# Editing a minibinder against a GNAT family acetyltransferase

The target is a GNAT family acetyltransferase from Mediterraneibacter, possibly just one domain of it.

Target sequence: MKMMLRFVNARNDKKKLNEIKKLYDEAFPKEEQIPFWILRKASRTSTADLMQVYDDDLLVGFIHLVYFEDVVYLYYLAIEPDERGQGYGSKILQALRRRFTARRIILNIEVVDENCDNYEERKKRKEFYLKNGFREAGYSTREYGVEYEMLYLGGNVSYEEFLALIRKYFGRTLALMVKKNFKKA

Starting binder: MDEDQERVLGLLYHHEGSEAVREAIERAEEAAEQSEEAFDEAALDAFDAVGESAEEARKERGGKSFSRFRF

The two are predicted to dock like this:
Amino acid sequence: MKMMLRFVNARNDKKKLNEIKKLYDEAFPKEEQIPFWILRKASRTSTADLMQVYDDDLLVGFIHLVYFEDVVYLYYLAIEPDERGQGYGSKILQALRRRFTARRIILNIEVVDENCDNYEERKKRKEFYLKNGFREAGYSTREYGVEYEMLYLGGNVSYEEFLALIRKYFGRTLALMVKKNFKKA
Amino acid sequence: MDEDQERVLGLLYHHEGSEAVREAIERAEEAAEQSEEAFDEAALDAFDAVGESAEEARKERGGKSFSRFRF
């Protein structure tokens, strides 16, 4: 019988927030990051959560979730270096599906482009999400020179709903940027 | 300066690295003193400069990215 993962909210827990920040800084290049204080600030309210992920007593990673109505946006997911390559990505997606059975879950990924240097990596990444039940939402946005498409689980999420989520999390100006860079597939 | 502008500037400064990006951020700061609309326009221009700089950085790393998911 497979053990269920535990999601532990780091809200107002300085030690857990520092552990998440350390992994966040290690896991992503600077151009893929937003400043950590933004994630922390959003997670002080009902808008978002920063949560550590445990397998029994073993810290395996963190997730950052953003909420709008019944939509859950999986914004960041990172696994601890020593625990990578062991299937925790799939286990987390399955745990999120169970946790949010009545909600719509979204995430965005780099669009698979035959002309990009990492085409095979992007293709494998998309195949992974499709195998985990995600489907194409039918739109994309361009961010930092890279086009990202939206994927959904449990029901499609419109472009307008995504803009509203971004406006709640980031505010007016970044919602304008997402709107400017929107592309219907 | 309101909360929206603080988040936007924080994000822009997180990514600053080139002269073009720094100059674009300075214009956005100046625009914030004029109006909300002027700030929005200058900030969008600054994000375009950040995007160009980030694309160059990715090419220097061989096109590798993690798309916010590292596992």
């Amino acid at each position: 019988m497979k053990m269920m993962l535990r999601f532990v909210n780091a809200r107002n827990d300085k030690k857990k927030l520092n552990e998440i920040k350390k992994l966040y800084d290690e896991a992503f290049p600077k151009e893929e990051q937003i400043p950590f204080w933004i994630l922390r600030k959003a997670s002080r309210t009902s808008t978002a959560d920063l949560m550590q992920v445990y397998d029994d007593d073993l810290l395996v990673g963190f997730i950052h979730l953003v909420y709008f109505e019944d939509v859950v946006y999986l914004y960041y997911l990172a696994i601890e270096p020593d625990e990578r390559g062991q299937g925790y990505g799939s286990k987390i997606l399955q745990a999120l599906r169970r946790r949010f059975t009545a909600r719509r879950i979204i995430l965005n990924i780099e669009v698979v482009d035959e002309n990009c240097d990492n085409y095979e990596e992007r293709k494998k990444r998309k195949e992974f999400y499709l195998k985990n039940g995600f489907r194409e939402a039918g739109y994309s946005t361009r961010e930092y020179g890279v086009e990202y498409e939206m994927l959904y689980l449990g029901g499609n999420v419109s472009y307008e709903e995504f803009l509203a989520l971004i406006r709640k999390y980031f505010g007016r100006t970044l919602a304008l940027m997402v709107k400017k860079n929107f592309k219907k597939a | 300066m309101d909360e929206d502008q603080e988040r936007v500037l924080g994000l822009l400064y997180h990514h600053e690295g080139s002269e073009a990006v720094r100059e674009a951020i300075e214009r956005a700061e100046e625009a914030a003193e004029q109006s909300e609309e002027a700030f929005d326009e200058a900030a969008l221009d600054a994000f375009d400069a950040v995007g160009e700089s980030a694309e160059e950085a990715r090419k220097e790393r061989g096109g590798k990215s993690f798309s916010r998911f590292r596992f």

Every structure and binding effect described here was computed, not measured.

## Mutant 1: H15S/E36Q/R68M

The binder's H15, in helix 1, touched target E31 and Q33, while E36, in helix 3, paired with target R172. R68, in the tail loop, lay against target Y75 and Y76 and salt-bridged E143.

The short version: likely worse binding. The pose shifted, S15 had no steady partner, and both salt bridges disappeared, which probably contributed.

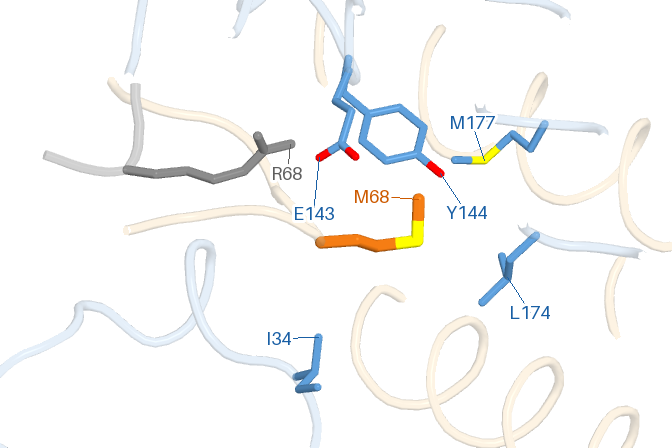
R68M near target E143 and Y144, with the old binder laid onto the new pose, the old side chain gray, the new one orange and target residues blue. Only one of the repeated predictions is pictured each time, with dashes for its possible hydrogen bonds; the description keeps to bonds found in a majority of the models.

## Mutant 2: D40Y/G51N/G63H

In helix 3, D40 salt-bridged target R172 and hydrogen-bonded to T173, and G51 grazed target Y144 and G145. The backbone of loop residue G63 bonded to target N118.

For this binder, the edits were predicted to hinder binding. N51 reached target G145 and H63 met D117, but Y40 merely leaned on T173 and L176. Losing the charge pairing with R172 may have outweighed the gains.

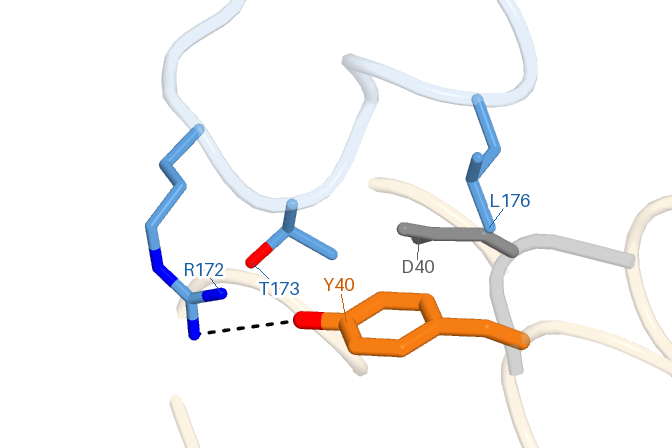
D40Y beside target R172, T173 and L176.

## Mutant 3: L44N/R70F

L44, in helix 3, rested on target M177. The tail's R70 touched target A27, F28, A78 and R84, with backbone bonds to L77 and I79.

Note that modelled affinity weakened sharply. No reliable pose emerged, so any explanation is tentative, but asparagine is a poor match for a greasy methionine.

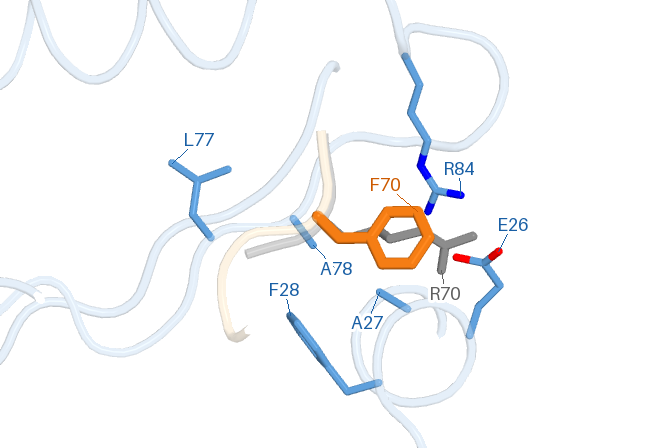
R70F near target A27, F28, A78 and R84.

## Mutant 4: R7W/H14L/D40V

In helix 1, R7 lay against target W37 and F170, and H14 hydrogen-bonded to target K30 and Q33. D40 held target R172.

Owing to these edits, the predicted complex weakened greatly, and the binder could not be placed with confidence. Stripping polar groups from three interface positions may have been too much.

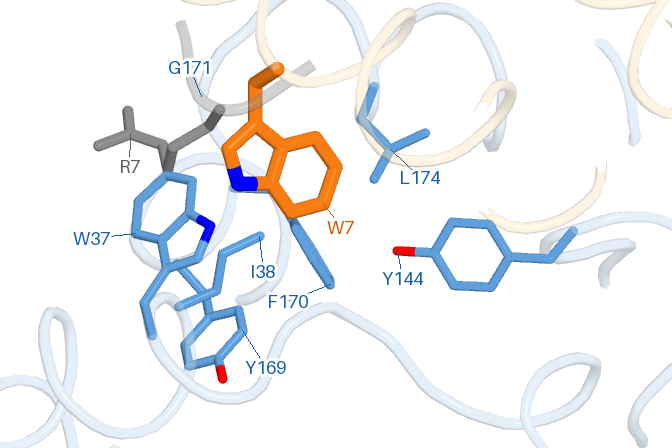
R7W near target W37, I38 and F170.

## Mutant 5: R7E/R61H

R7 sat close to the like charge of target K41. R61, in helix 3, touched target P29 and salt-bridged E31.

Per the model, binding moved far downward from the working design, with no trustworthy pose. Glutamate might have complemented K41, but any benefit was perhaps swamped by losing arginine's reach and charge at 61.

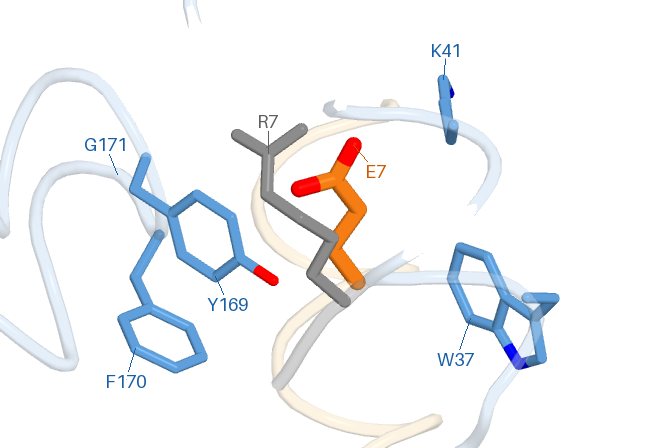
R7E near target W37, K41 and F170, with the mutant laid onto the earlier pose.

## Mutant 6: R61I/F66M

R61 and the tail's F66 both touched target P29, and F66 also met F28.

The short version: likely much worse binding. The pose was again uncertain. As in mutant 5, R61's salt bridge to target E31 was a plausible loss, though neither mutant isolated it.

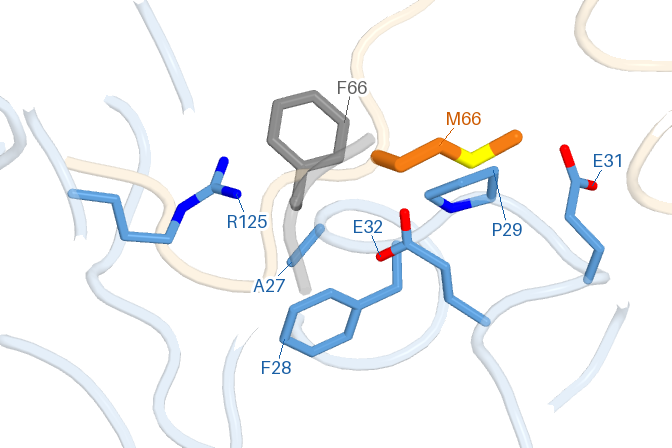
F66M near target F28, P29 and E32, with the mutant laid onto the earlier pose.

## Mutant 7: D40T/A54P

Both positions lay in helix 3, D40 facing target R172 and T173, and A54 touching target E31.

For this binder, the pair was expected to hinder binding severely. No dependable pose was found. Threonine lacks aspartate's charge, and proline may have distorted the helix.

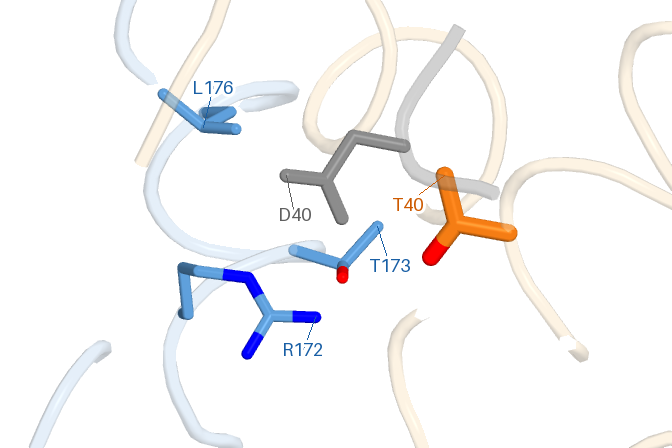
D40T near target R172, T173 and L176, with the mutant laid onto the earlier pose.

## Mutant 8: D4T/F71N

D4, early in helix 1, bonded to target R172 and T173. The terminal F71 nestled among target L77, I79, G89 and F128.

Note that predicted affinity weakened. T4 touched only target G171, and N71 hardly reached its neighbours. A small polar side chain probably left that hydrophobic pocket underfilled.

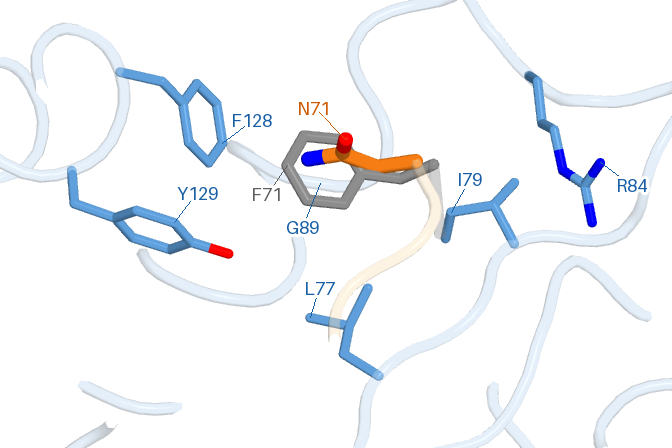
F71N among target L77, I79, G89 and F128.

## Mutant 9: D4N/R7T/R70A

D4 salt-bridged target R172. R7 and R70 each sat near a positive target residue, K41 and R84 respectively.

Owing to these edits, the modelled complex strengthened greatly, and this became the working design. N4 gave up the salt bridge but kept the hydrogen bonds to target R172 and T173. T7 still touched target F170, and A70 retained the backbone bonds to L77 and I79. Relieving charge repulsion is a likely explanation, though no single edit can claim the credit.

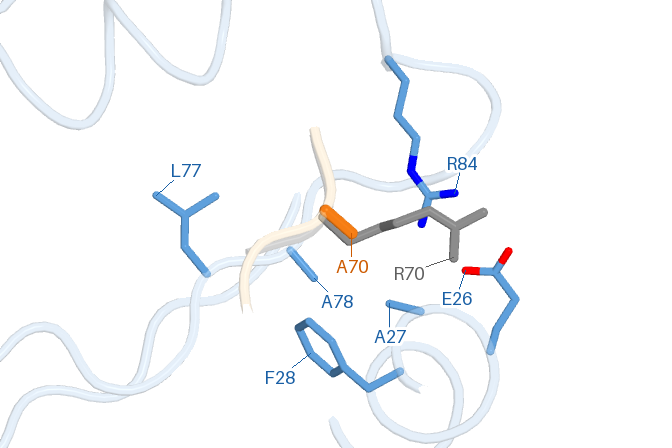
R70A near target F28, L77, A78 and R84.

## Mutant 10: G10L/E55S/S65D

G10, in helix 1, skimmed target P35 and W37, and E55, in helix 3, skimmed G145. The tail's S65 hydrogen-bonded to target E110 and R122.

Per the model, binding moved downward. L10 reached target W37 and D65 salt-bridged R122, while S55 had no lasting contact. However, D65 also sat against acidic E110, and the binder's T7 and L11 lost target F170, either of which could have hurt.

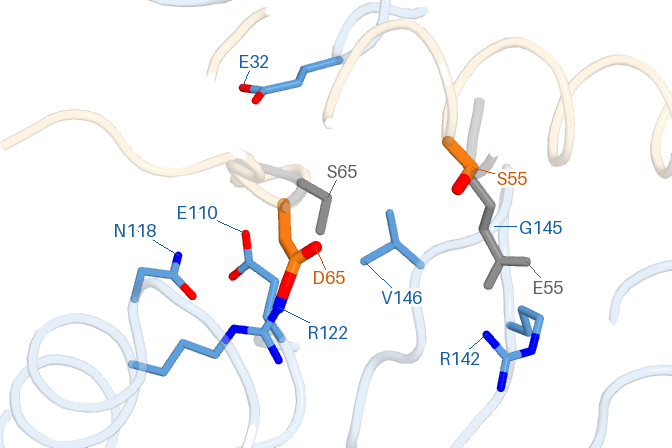
S65D and E55S, with target E110, R122 and G145.

## Mutant 11: L11I/F66P

L11, in helix 1, sat among target I34, P35, I38, F170 and L174. F66 now touched target P29 and E32.

The short version: likely better binding, and both edits joined the working design. I11 traded target I34 for Y144 and kept the rest. P66 met target E32, E110 and V146, with a backbone bond to R125. Isoleucine may fit the patch better, or proline may steady the tail.

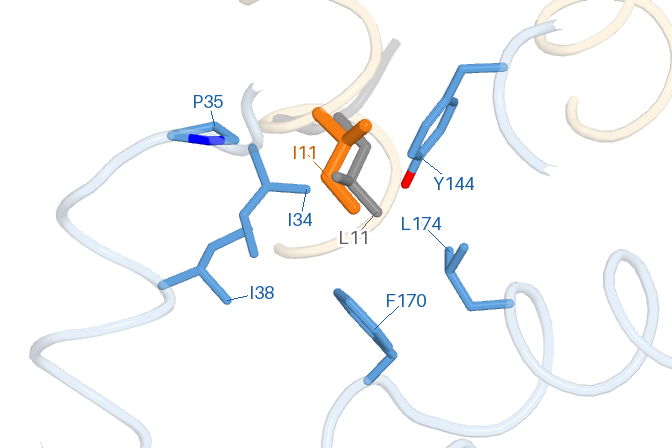
L11I among target P35, I38, Y144, F170 and L174.

## Mutant 12: D40Y/F47W/A70I

D40 still paired with target R172. F47, in helix 3, covered target Y144, L174 and M177, and A70 touched target F28 and A78.

For this binder, the edits were predicted to hinder binding badly. I70 added contacts and W47 swapped target L174 for N181, but Y40 scarcely touched the target. As in mutant 2, losing the R172 salt bridge was a likely cost.

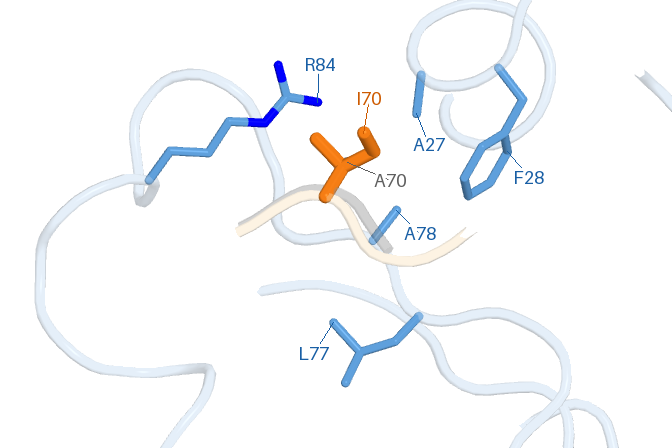
A70I near target A27, F28, A78 and R84.

## Mutant 13: I11W/G51I/A57Y

I11 occupied the target's hydrophobic patch around I38. In helix 3, G51 brushed target Y144 and A57 touched E31.

Note that computed affinity weakened, although all three larger residues gained contacts, including a hydrogen bond from W11 to target Y144. The bulk may have displaced helix 1, since the binder's T7 lost target F170 and H15 lost its bond to Q33.

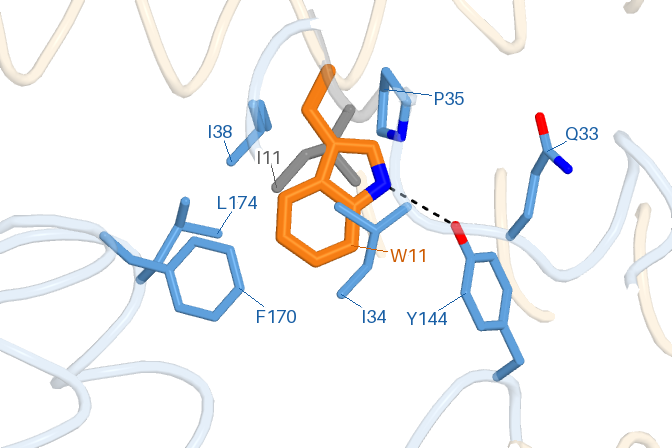
I11W among target I34, I38, Y144 and F170.

## Mutant 14: E6N/I11M/F47N

E6, in helix 1, only grazed target W37. I11 and F47 shared target Y144 and L174.

Owing to these edits, the predicted complex weakened considerably. N6 stayed marginal, M11 lost target F170, and N47 kept only M177. Thinner hydrophobic coverage seems the likeliest cause.

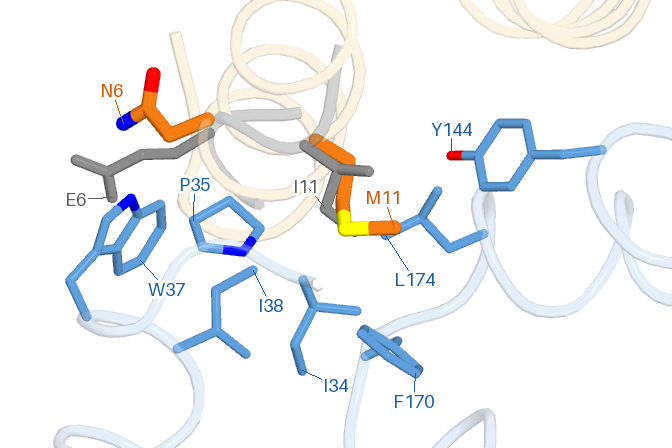
I11M and E6N, with target W37, I38, F170 and L174.

## Mutant 15: T7I/S65T/S67D

T7 touched target F170. In the tail, S65 now hydrogen-bonded to target N118 and R125, and S67's backbone bonded to E32 and E110.

Per the model, binding moved steeply downward. I7 switched to target W37, T65 bonded to R122 instead, and D67 salt-bridged R125 but lost the backbone bonds. That salt bridge apparently could not replace the serines' network.

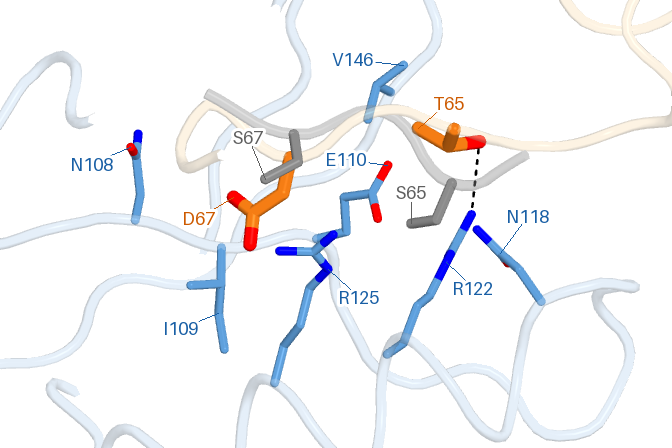
S65T and S67D near target E110, R122 and R125.

## Mutant 16: F47M/G51H/A70F

F47 and G51 both faced target Y144, while A70's backbone paired with target L77 and I79.

The short version: likely worse binding. H51 gained a bond to target Y144, but M47 held only M177, and F70 touched A27 without the backbone pairing. Both losses probably mattered.

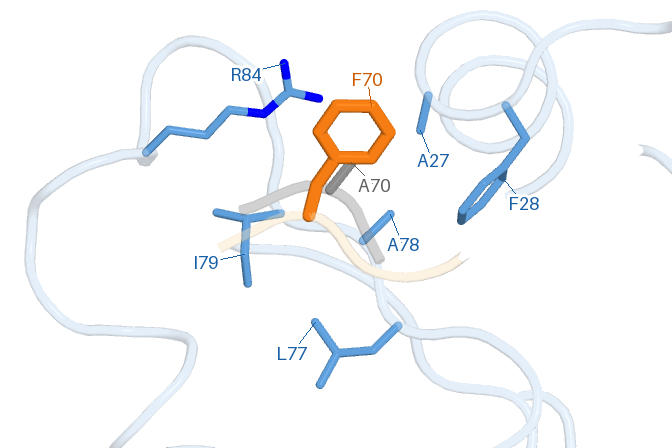
A70F near target A27, L77 and I79.

## Mutant 17: I11A/H14K/F71Y

I11 filled the patch around target I38, H14 spanned target K30 and Q33 through P35, and F71 occupied the pocket by target F128.

For this binder, the edits were expected to hinder binding greatly. Y71 kept the same neighbours, but A11 hardly reached the target and K14 lost K30 and I34. The damage more likely came from helix 1.

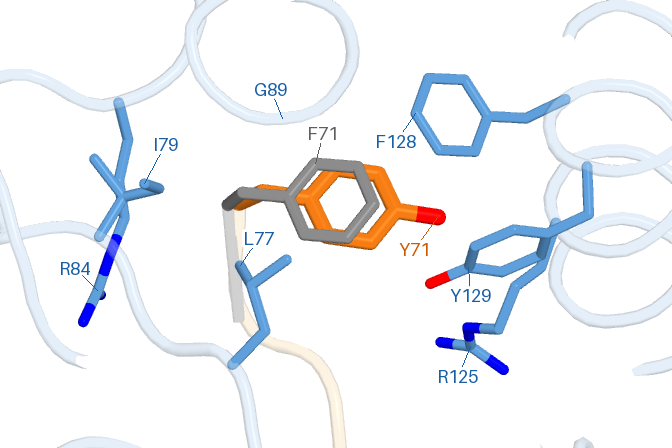
F71Y among target L77, I79, G89 and F128.

## What this target wants

The best design was mutant 11, carrying D4N/R7T/L11I/F66P/R70A. It had a confidently modelled interface and was predicted to bind far better than the start.

Final binder: MDENQETVLGILYHHEGSEAVREAIERAEEAAEQSEEAFDEAALDAFDAVGESAEEARKERGGKSPSRFAF

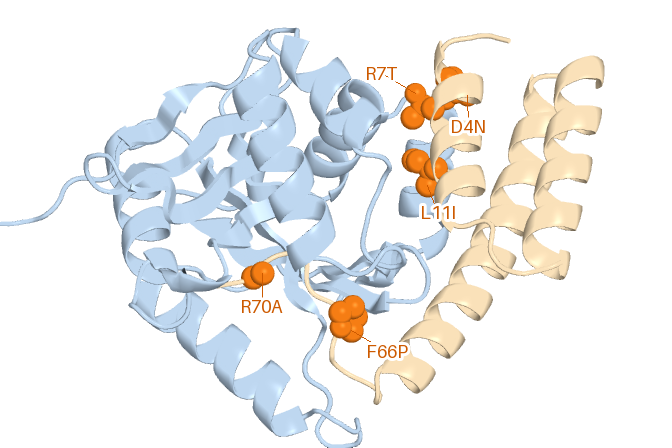
The whole final complex, with the target pale blue, the binder pale orange and side chains that differ from the start as orange spheres.

Because edits always came in groups, these preferences are inferences. The predictions favor a medium, branched hydrophobe at binder position 11 and phenylalanine at 47, together covering target I38, Y144, F170, L174 and M177. Nearby, they favor N4's hydrogen bonds and D40's negative charge at target R172 and T173. They also favor keeping H14 and R61 against the target loop around E31.

In the tail, the predictions favor serines at 65 and 67 around a proline, R68 reaching target E143, and aromatic rings at 69 (never varied) and 71. Small, uncharged threonine at 7 and alanine at 70 suited the spots near target K41 and R84.

They argue against bulk at 7, 51 or 70, proline within helix 3, and small or polar replacements for the hydrophobic anchors. Extra contacts repeatedly failed to improve predicted binding when established ones were lost.